The target is the N-terminal domain of an ATP synthase F1 delta/epsilon subunit from the Patescibacteria group of bacteria.

Target sequence: MIETEKEKILQVRINKATEVVWEGEALSVSSRNAKGEFDILGMHSNFICLVRDDPIKIIQLDGTSNTYNFKQSVLFVNNNTVKIYSNIE

The site lies mostly on β-strands, which display the nonpolar Ile48, Leu50, Val74 and Phe76, the polar Asn15, Gln72 and Tyr85, and the basic Arg13, Arg52 and Lys83. Loops add Ala17, Thr18, Lys71, Ile88 and Glu89. The binder is a helical miniprotein of 89 residues.

Starting binder sequence: SEIEILQQKIHEIAKKVKEKFENGEISEKLYEKVIIFLAKVLFIFNGESEEDVEIYLEGLSELEEDIIEEIKALLDLAQKILEERKKNQ

Predicted structure:
Amino acid sequence: MIETEKEKILQVRINKATEVVWEGEALSVSSRNAKGEFDILGMHSNFICLVRDDPIKIIQLDGTSNTYNFKQSVLFVNNNTVKIYSNIE
Amino acid sequence: SEIEILQQKIHEIAKKVKEKFENGEISEKLYEKVIIFLAKVLFIFNGESEEDVEIYLEGLSELEEDIIEEIKALLDLAQKILEERKKNQ
């Protein structure tokens, strides 16, 4: 059971310059890019996008929702890993 | 440190490219391509990514030549770092 649940769990890290703003496990990461709204769930295929002036919503394992507002973020998604880099400019 | 100097260079380039986009001098597509490239390079410099990085230099013709040369230098350095890590594994 643990491996199936592990495959559905995202490992998320949010960086601002060299500082880790937040790091943890999540059920989903959601936001909006130039093509529209998107949801990232576990076992997601590779995905890279730019998010500008839209909130990034993270739903944690206990169902708690956290929202992060950055001017600009690049999201790197690879399987169960989501790396978010904000304020690159 | 050397890493901090490289990180500062990445942010300077990102700022220059953002200004050109805001002034209407380059397309949004080119701007996004460059910002995503810079984020990938930054993750490589920080030791957080081992994925290859590429950017089509001839597609950057809307940028000033000094900016293109800085992008090329970052690309070359990032690729060199990745290659050396593979040899030492």

The structures here are models, and every binding outcome is a prediction drawn from them rather than a measurement. Mutations are always in the binder, and each variant is compared with its parent, the best design up to that point. The starting design has no well-defined position on the target.

The first variant, K40Y in helix 2, is predicted to bind much more tightly. The binder now adopts a defined pose, with Tyr40 against the target's Phe76. An aromatic ring plausibly suits this nonpolar neighbor better than a charged lysine does. This variant becomes the parent.

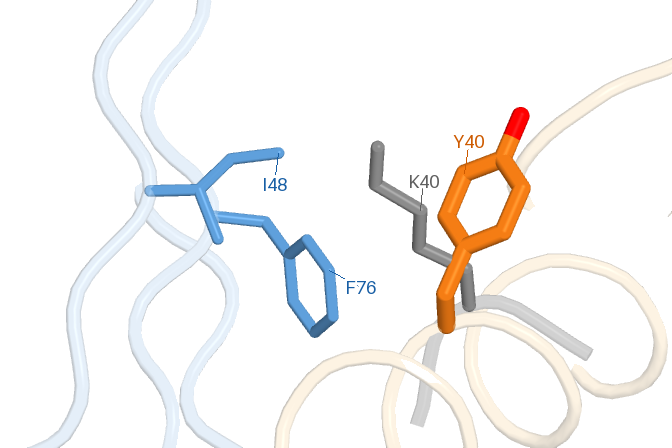
K40Y beside target Ile48 and Phe76, with the old side chain in gray, the new one in orange and target residues in blue. In every panel, a dashed line is a polar contact in that particular model; some don't hold up in repeat predictions, and the text doesn't count them.

F21Y+L42I+F43Y+E48L is predicted to be strongly deleterious, and no reliable pose remains. In the parent, Phe21 only grazes the target's Arg52, Leu42 rests on its Tyr85, and Phe43 lies against its Phe76, Lys83 and Tyr85. The binder's Glu48, in a loop, forms salt bridges with target Arg13 and Lys83 and a hydrogen bond with Tyr85. Leucine can do neither, which makes E48L a likely cause, although the four mutations cannot be separated.

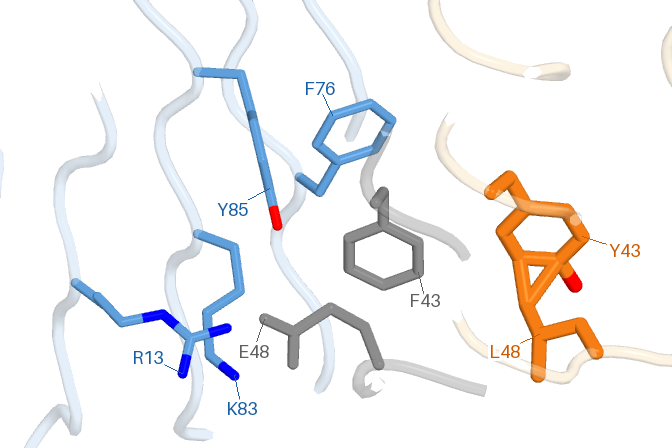
F43Y and E48L, overlaid on the parent's pose, with target Arg13, Phe76, Lys83 and Tyr85.

With L42F alone, the binder is predicted to bind more weakly. Phenylalanine keeps leucine's contact with target Tyr85 and also reaches Asn15, Ala17 and Thr18. However, the binder's Asn46 and Glu48 both lose their hydrogen bonds to Tyr85, and its Ile36 shifts from target Leu50 to Ile48. The larger ring seems to gain packing at the expense of nearby polar geometry.

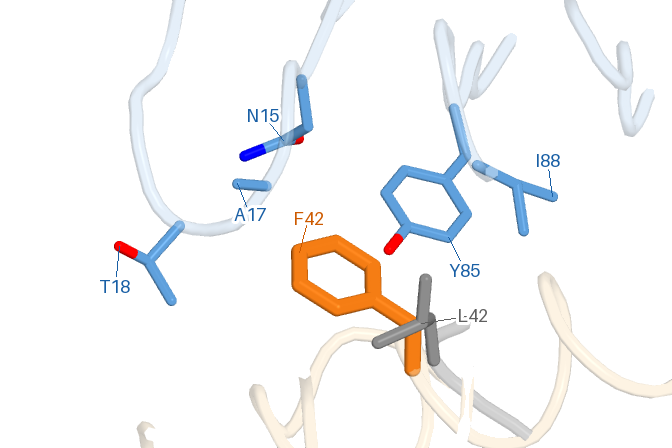
L42F among target Asn15, Ala17, Thr18, Tyr85 and Ile88.

The prediction for E28L+E48Q is much weaker binding, with no settled pose. Both mutations remove an acid from a salt bridge: Glu28 pairs with the target's Arg52, and Glu48 with its Arg13 and Lys83. Glutamine retains glutamate's size and can still hydrogen bond, so lost charge is a reasonable explanation, though either position could be responsible.

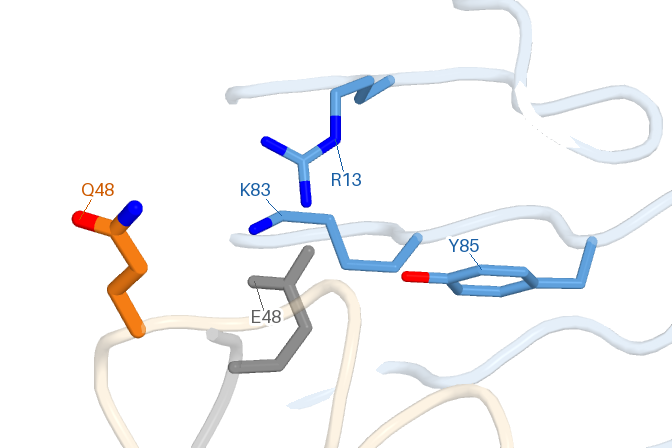
E48Q, overlaid on the parent's pose, with target Arg13, Lys83 and Tyr85.

N46F, in helix 2, is predicted to be strongly deleterious. Asn46 packs against target Tyr85 and hydrogen bonds to it, whereas phenylalanine merely brushes Arg13, Asn15 and Tyr85. The hydrogen bond from binder Glu48 to Tyr85 also disappears, and binder Lys18 comes close to the like-charged target Lys71. A new contact between binder Leu38 and target Ile88 does not compensate. This position appears to suit a small polar side chain.

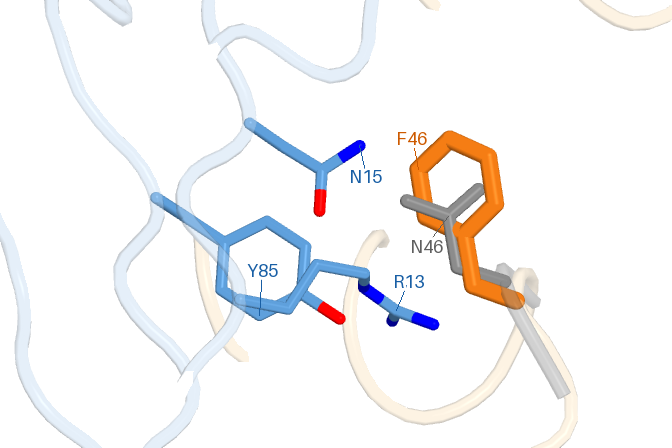
N46F near target Arg13, Asn15 and Tyr85.

Y31E is predicted to be neutral. Tyr31 lies against the target's Arg52, and glutamate replaces that packing with a salt bridge. Target Ile88 meanwhile exchanges binder Ala14 for Ile35, Leu38 and Ala39, and binder Lys18 stops packing against target Glu89. Gains and losses apparently cancel, so an added salt bridge need not be an improvement. The parent is retained.

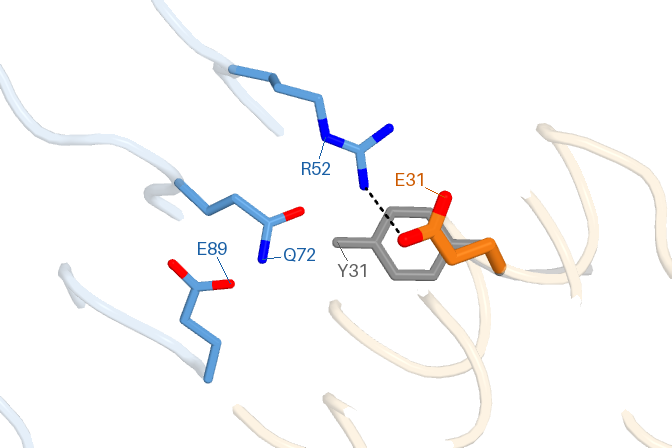
Y31E with target Arg52, Gln72 and Glu89.

I35L likewise leaves predicted binding about the same and is not carried forward. Either isomer packs against target Leu50, suggesting that this helix 2 position tolerates some change in nonpolar shape. Helix 2 gains contacts with target Ala17, Arg52 and Ile88, while in helix 1 His11 loses its hydrogen bond to the target's Glu89 backbone and Ala14 leaves Ile88.

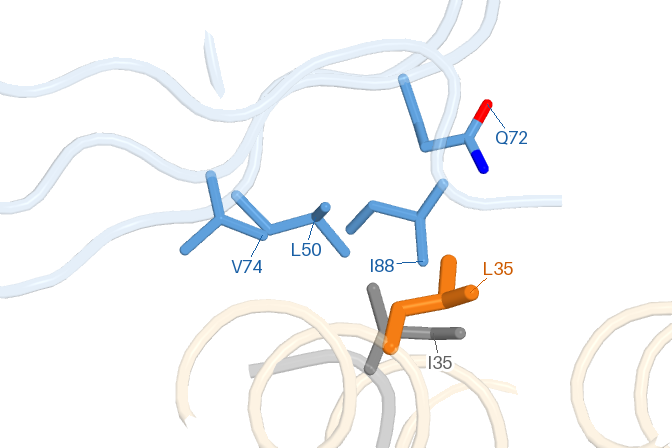
I35L among target Leu50, Gln72, Val74 and Ile88.

For A14V+K18H, both in helix 1, the predicted effect is strongly deleterious, and the binder no longer docks convincingly. In the parent, Ala14 sits against target Ile88 and Glu89, and Lys18 forms a salt bridge with Glu89. Histidine is shorter and mostly uncharged, so it would probably lose that bridge, while valine adds bulk. This pair alone cannot show which matters.

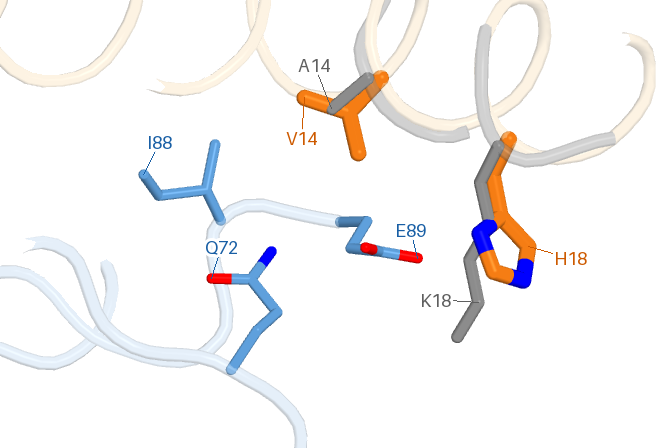
A14V and K18H, overlaid on the parent's pose, with target Gln72, Ile88 and Glu89.

I36L+L42W+F43L+N46Y is also predicted to bind far more weakly, without a dependable pose. Ile36 normally covers target Leu50 and Val74, and the other three residues all meet target Tyr85. Large rings at 42 and 46 repeat the kind of change that fared poorly in L42F and N46F, so crowding around Tyr85 is a plausible cause, though no mutation is isolated here.

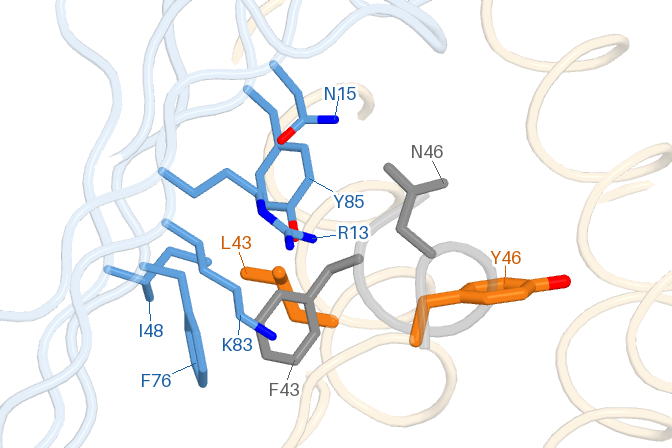
F43L and N46Y with target Arg13, Asn15, Ile48, Phe76, Lys83 and Tyr85.

Q7P+Y40H is predicted to have little net effect, and the parent stays. At position 7 in helix 1, glutamine's contact with target Thr18 gives way to proline's with Ala17. His40 keeps a ring against target Phe76 and also reaches Ile48, which suggests that tyrosine itself is not required. Binder Leu42 and Phe45 gain contacts with target Ala17 and Thr18, respectively, while binder Ile35 loses target Leu50.

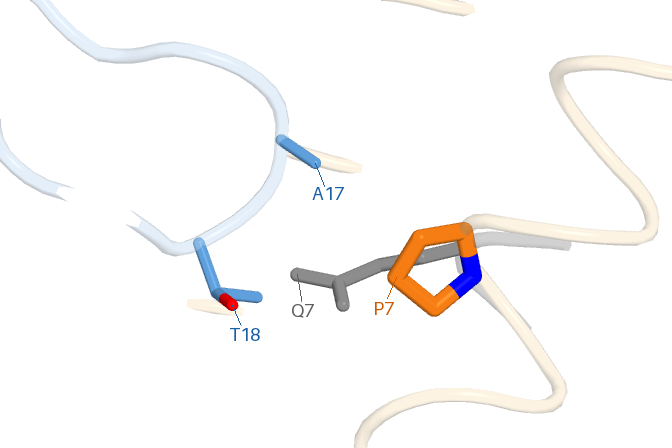
Q7P next to target Ala17 and Thr18.

The single mutation A14E is predicted to weaken binding greatly, leaving no clear pose. It puts a negative charge where alanine's methyl group meets target Ile88 and Glu89. Repulsion from Glu89, together with the cost of placing a carboxylate against a nonpolar residue, could account for this.

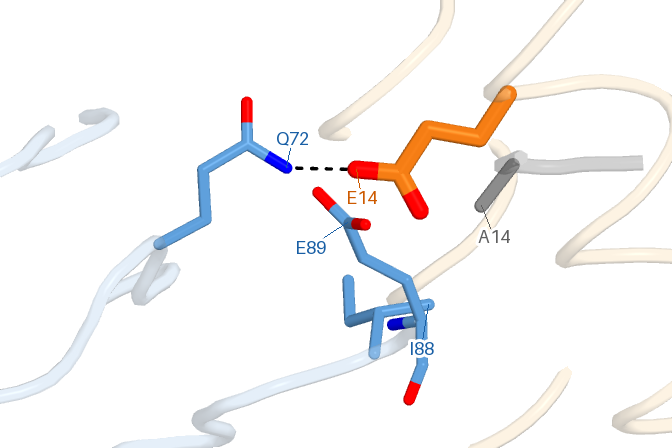
A14E facing target Gln72, Ile88 and Glu89.

I35V+A39G+Y40N+E48D is predicted to be strongly deleterious, and again the pose is unresolved. Every mutation shrinks an interface residue. Ile35 contacts target Leu50, Ala39 contacts Val74 and Phe76, and Tyr40 contacts Phe76, so nonpolar coverage probably thins, and glycine may also loosen the helix. Aspartate keeps the charge of Glu48 but may not reach target Arg13 and Lys83. The individual contributions are unknown.

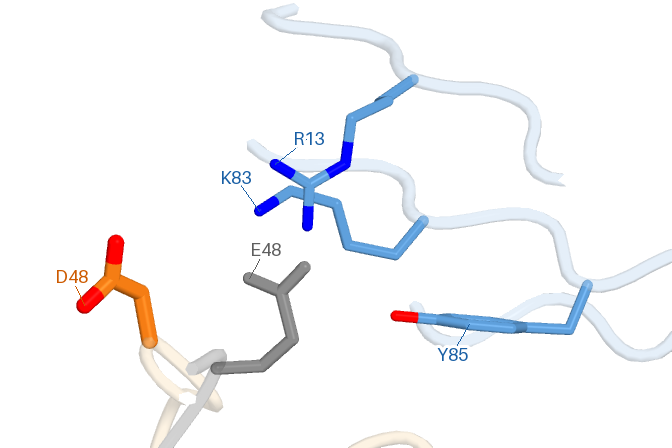
E48D, overlaid on the parent's pose, with target Arg13, Lys83 and Tyr85.

E48R on its own is predicted to bind much more weakly, with no trustworthy pose. It replaces the acid that bridges target Arg13 and Lys83 with a positive charge that should repel both. This isolates position 48 and agrees with the combinations containing leucine, glutamine or aspartate there: the site appears to want glutamate's charge, and perhaps its length too.

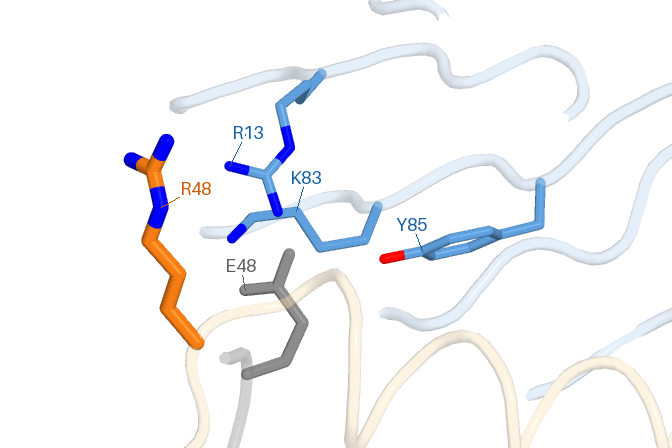
E48R, overlaid on the parent's pose, with target Arg13, Lys83 and Tyr85.

A large loss in binding is predicted for A14M+E32I+A39P+N46L, which finds no consistent placement. Methionine needs more room than Ala14 beside target Ile88 and Glu89. Isoleucine cannot keep the salt bridge from Glu32 to target Arg52, nor leucine the hydrogen bond from Asn46 to target Tyr85. Proline at 39 may distort helix 2 just where it crosses target Val74 and Phe76. Any of these could contribute.

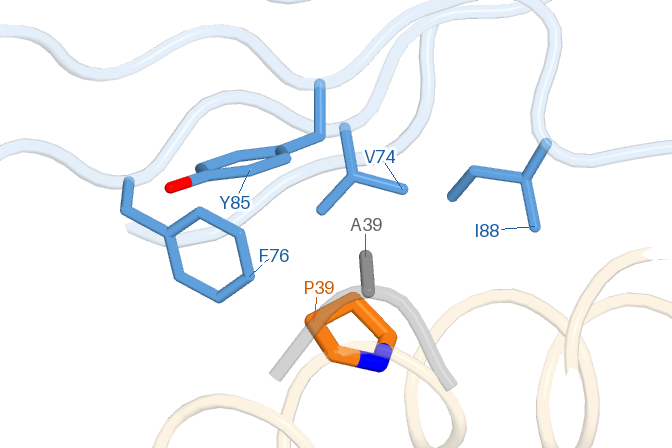
A39P, overlaid on the parent's pose, with target Val74, Phe76, Tyr85 and Ile88.

H11K+F21L+F43K+F45A is predicted to be beneficial and becomes the new parent. Lys11 gives up histidine's hydrogen bonds to the backbone of target Ile88 and Glu89, and Leu21, like the phenylalanine before it, scarcely meets target Arg52. Lys43 still packs against target Phe76 and Tyr85, presumably through its hydrocarbon stem, but loses Lys83. Ala45 brushes target Thr18, where Phe45 had no steady partner.

Elsewhere, binder Ile35 gains target Ile88 and binder Ile36 gains target Ile48. Against that, Tyr31 loses its packing and Glu32 its salt bridge with target Arg52, Ala14 leaves target Ile88, and Lys18 approaches target Lys71. These mixed changes do not clearly explain the gain, and no single mutation can take the credit.

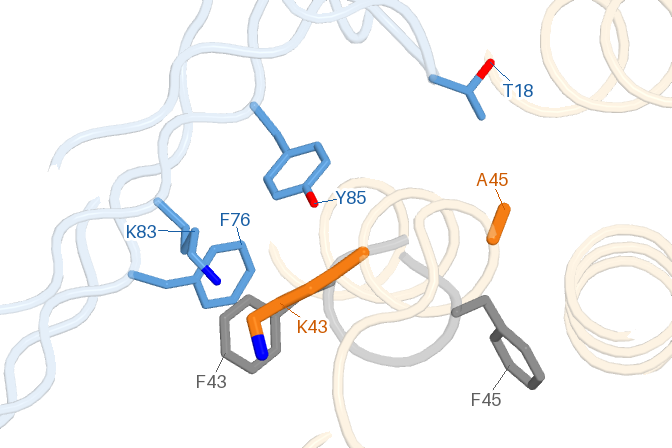
F43K and F45A with target Thr18, Phe76, Lys83 and Tyr85.

R85E, in helix 4, is predicted to be strongly deleterious, with the binder no longer reliably placed. Binder Arg85 has no steady contact with the target, so the contacts offer no explanation. Reversing its charge might affect the binder's own fold or its overall electrostatics.

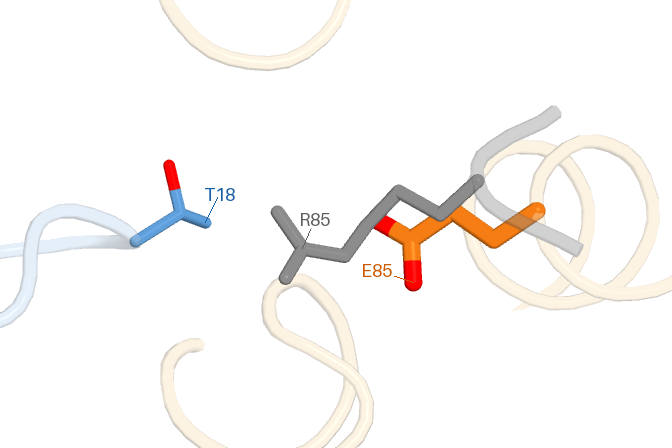
R85E, overlaid on the parent's pose, with target Thr18.

A14V+Y40M is predicted to bind more tightly and is carried forward. Tyr40 only skims target Phe76 in the current parent, whereas flexible, nonpolar methionine packs against it. Val14 keeps alanine's contact with target Glu89. Binder Tyr31 gains target Leu50 and Arg52, and binder Ile35 gains Gln72, while binder Leu38 and Ala39 leave target Ile88 and binder Tyr56 leaves Phe76. Neither mutation is tested alone. Valine is evidently tolerated here, so the earlier A14V+K18H result may reflect K18H or the different parent.

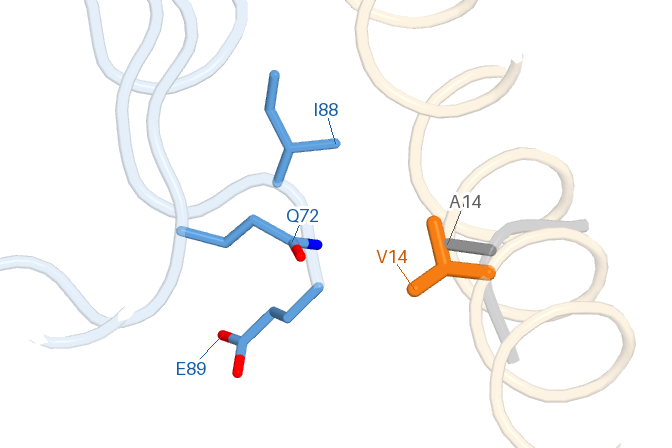
A14V beside target Gln72, Ile88 and Glu89.

This last variant is the best overall, with a confidently modeled interface and much tighter predicted binding than the start. It carries H11K+A14V+F21L+K40M+F43K+F45A.

Final binder sequence: SEIEILQQKIKEIVKKVKEKLENGEISEKLYEKVIIFLAMVLKIANGESEEDVEIYLEGLSELEEDIIEEIKALLDLAQKILEERKKNQ

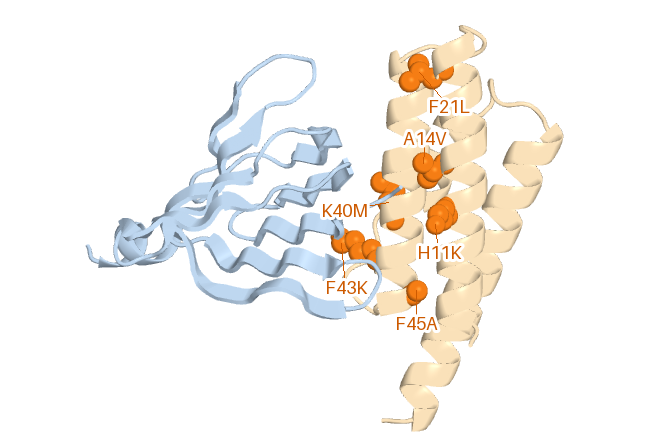
The final complex, with the target in pale blue, the binder in pale orange and side chains that differ from the start as orange spheres.

For this target, the predictions favor a helix that lays nonpolar surface across the strands. Binder Tyr31, Ile35, Ile36, Ala39 and Met40 together cover target Ile48, Leu50, Val74, Phe76 and Ile88, and Tyr31 adds a hydrogen bond to Gln72. Position 40 does well with a ring or methionine against Phe76, rather than the original lysine. Around target Tyr85, the favored residues are a moderately sized leucine at 42 and a hydrogen-bonding asparagine at 46, while 43 can supply its packing with phenylalanine or lysine.

Acids complement the basic edges of the site. Binder Glu48, paired with target Arg13 and Lys83 and hydrogen bonded to Tyr85, has the strongest support, while binder Glu28, paired with target Arg52, is never tested alone. Position 14, beside target Glu89, is best kept small and uncharged. The predictions argue against replacing Glu48, putting bulky rings at 42 or 46, introducing an acid at 14, or reversing the charge of binder Arg85, even though it has no steady target contact.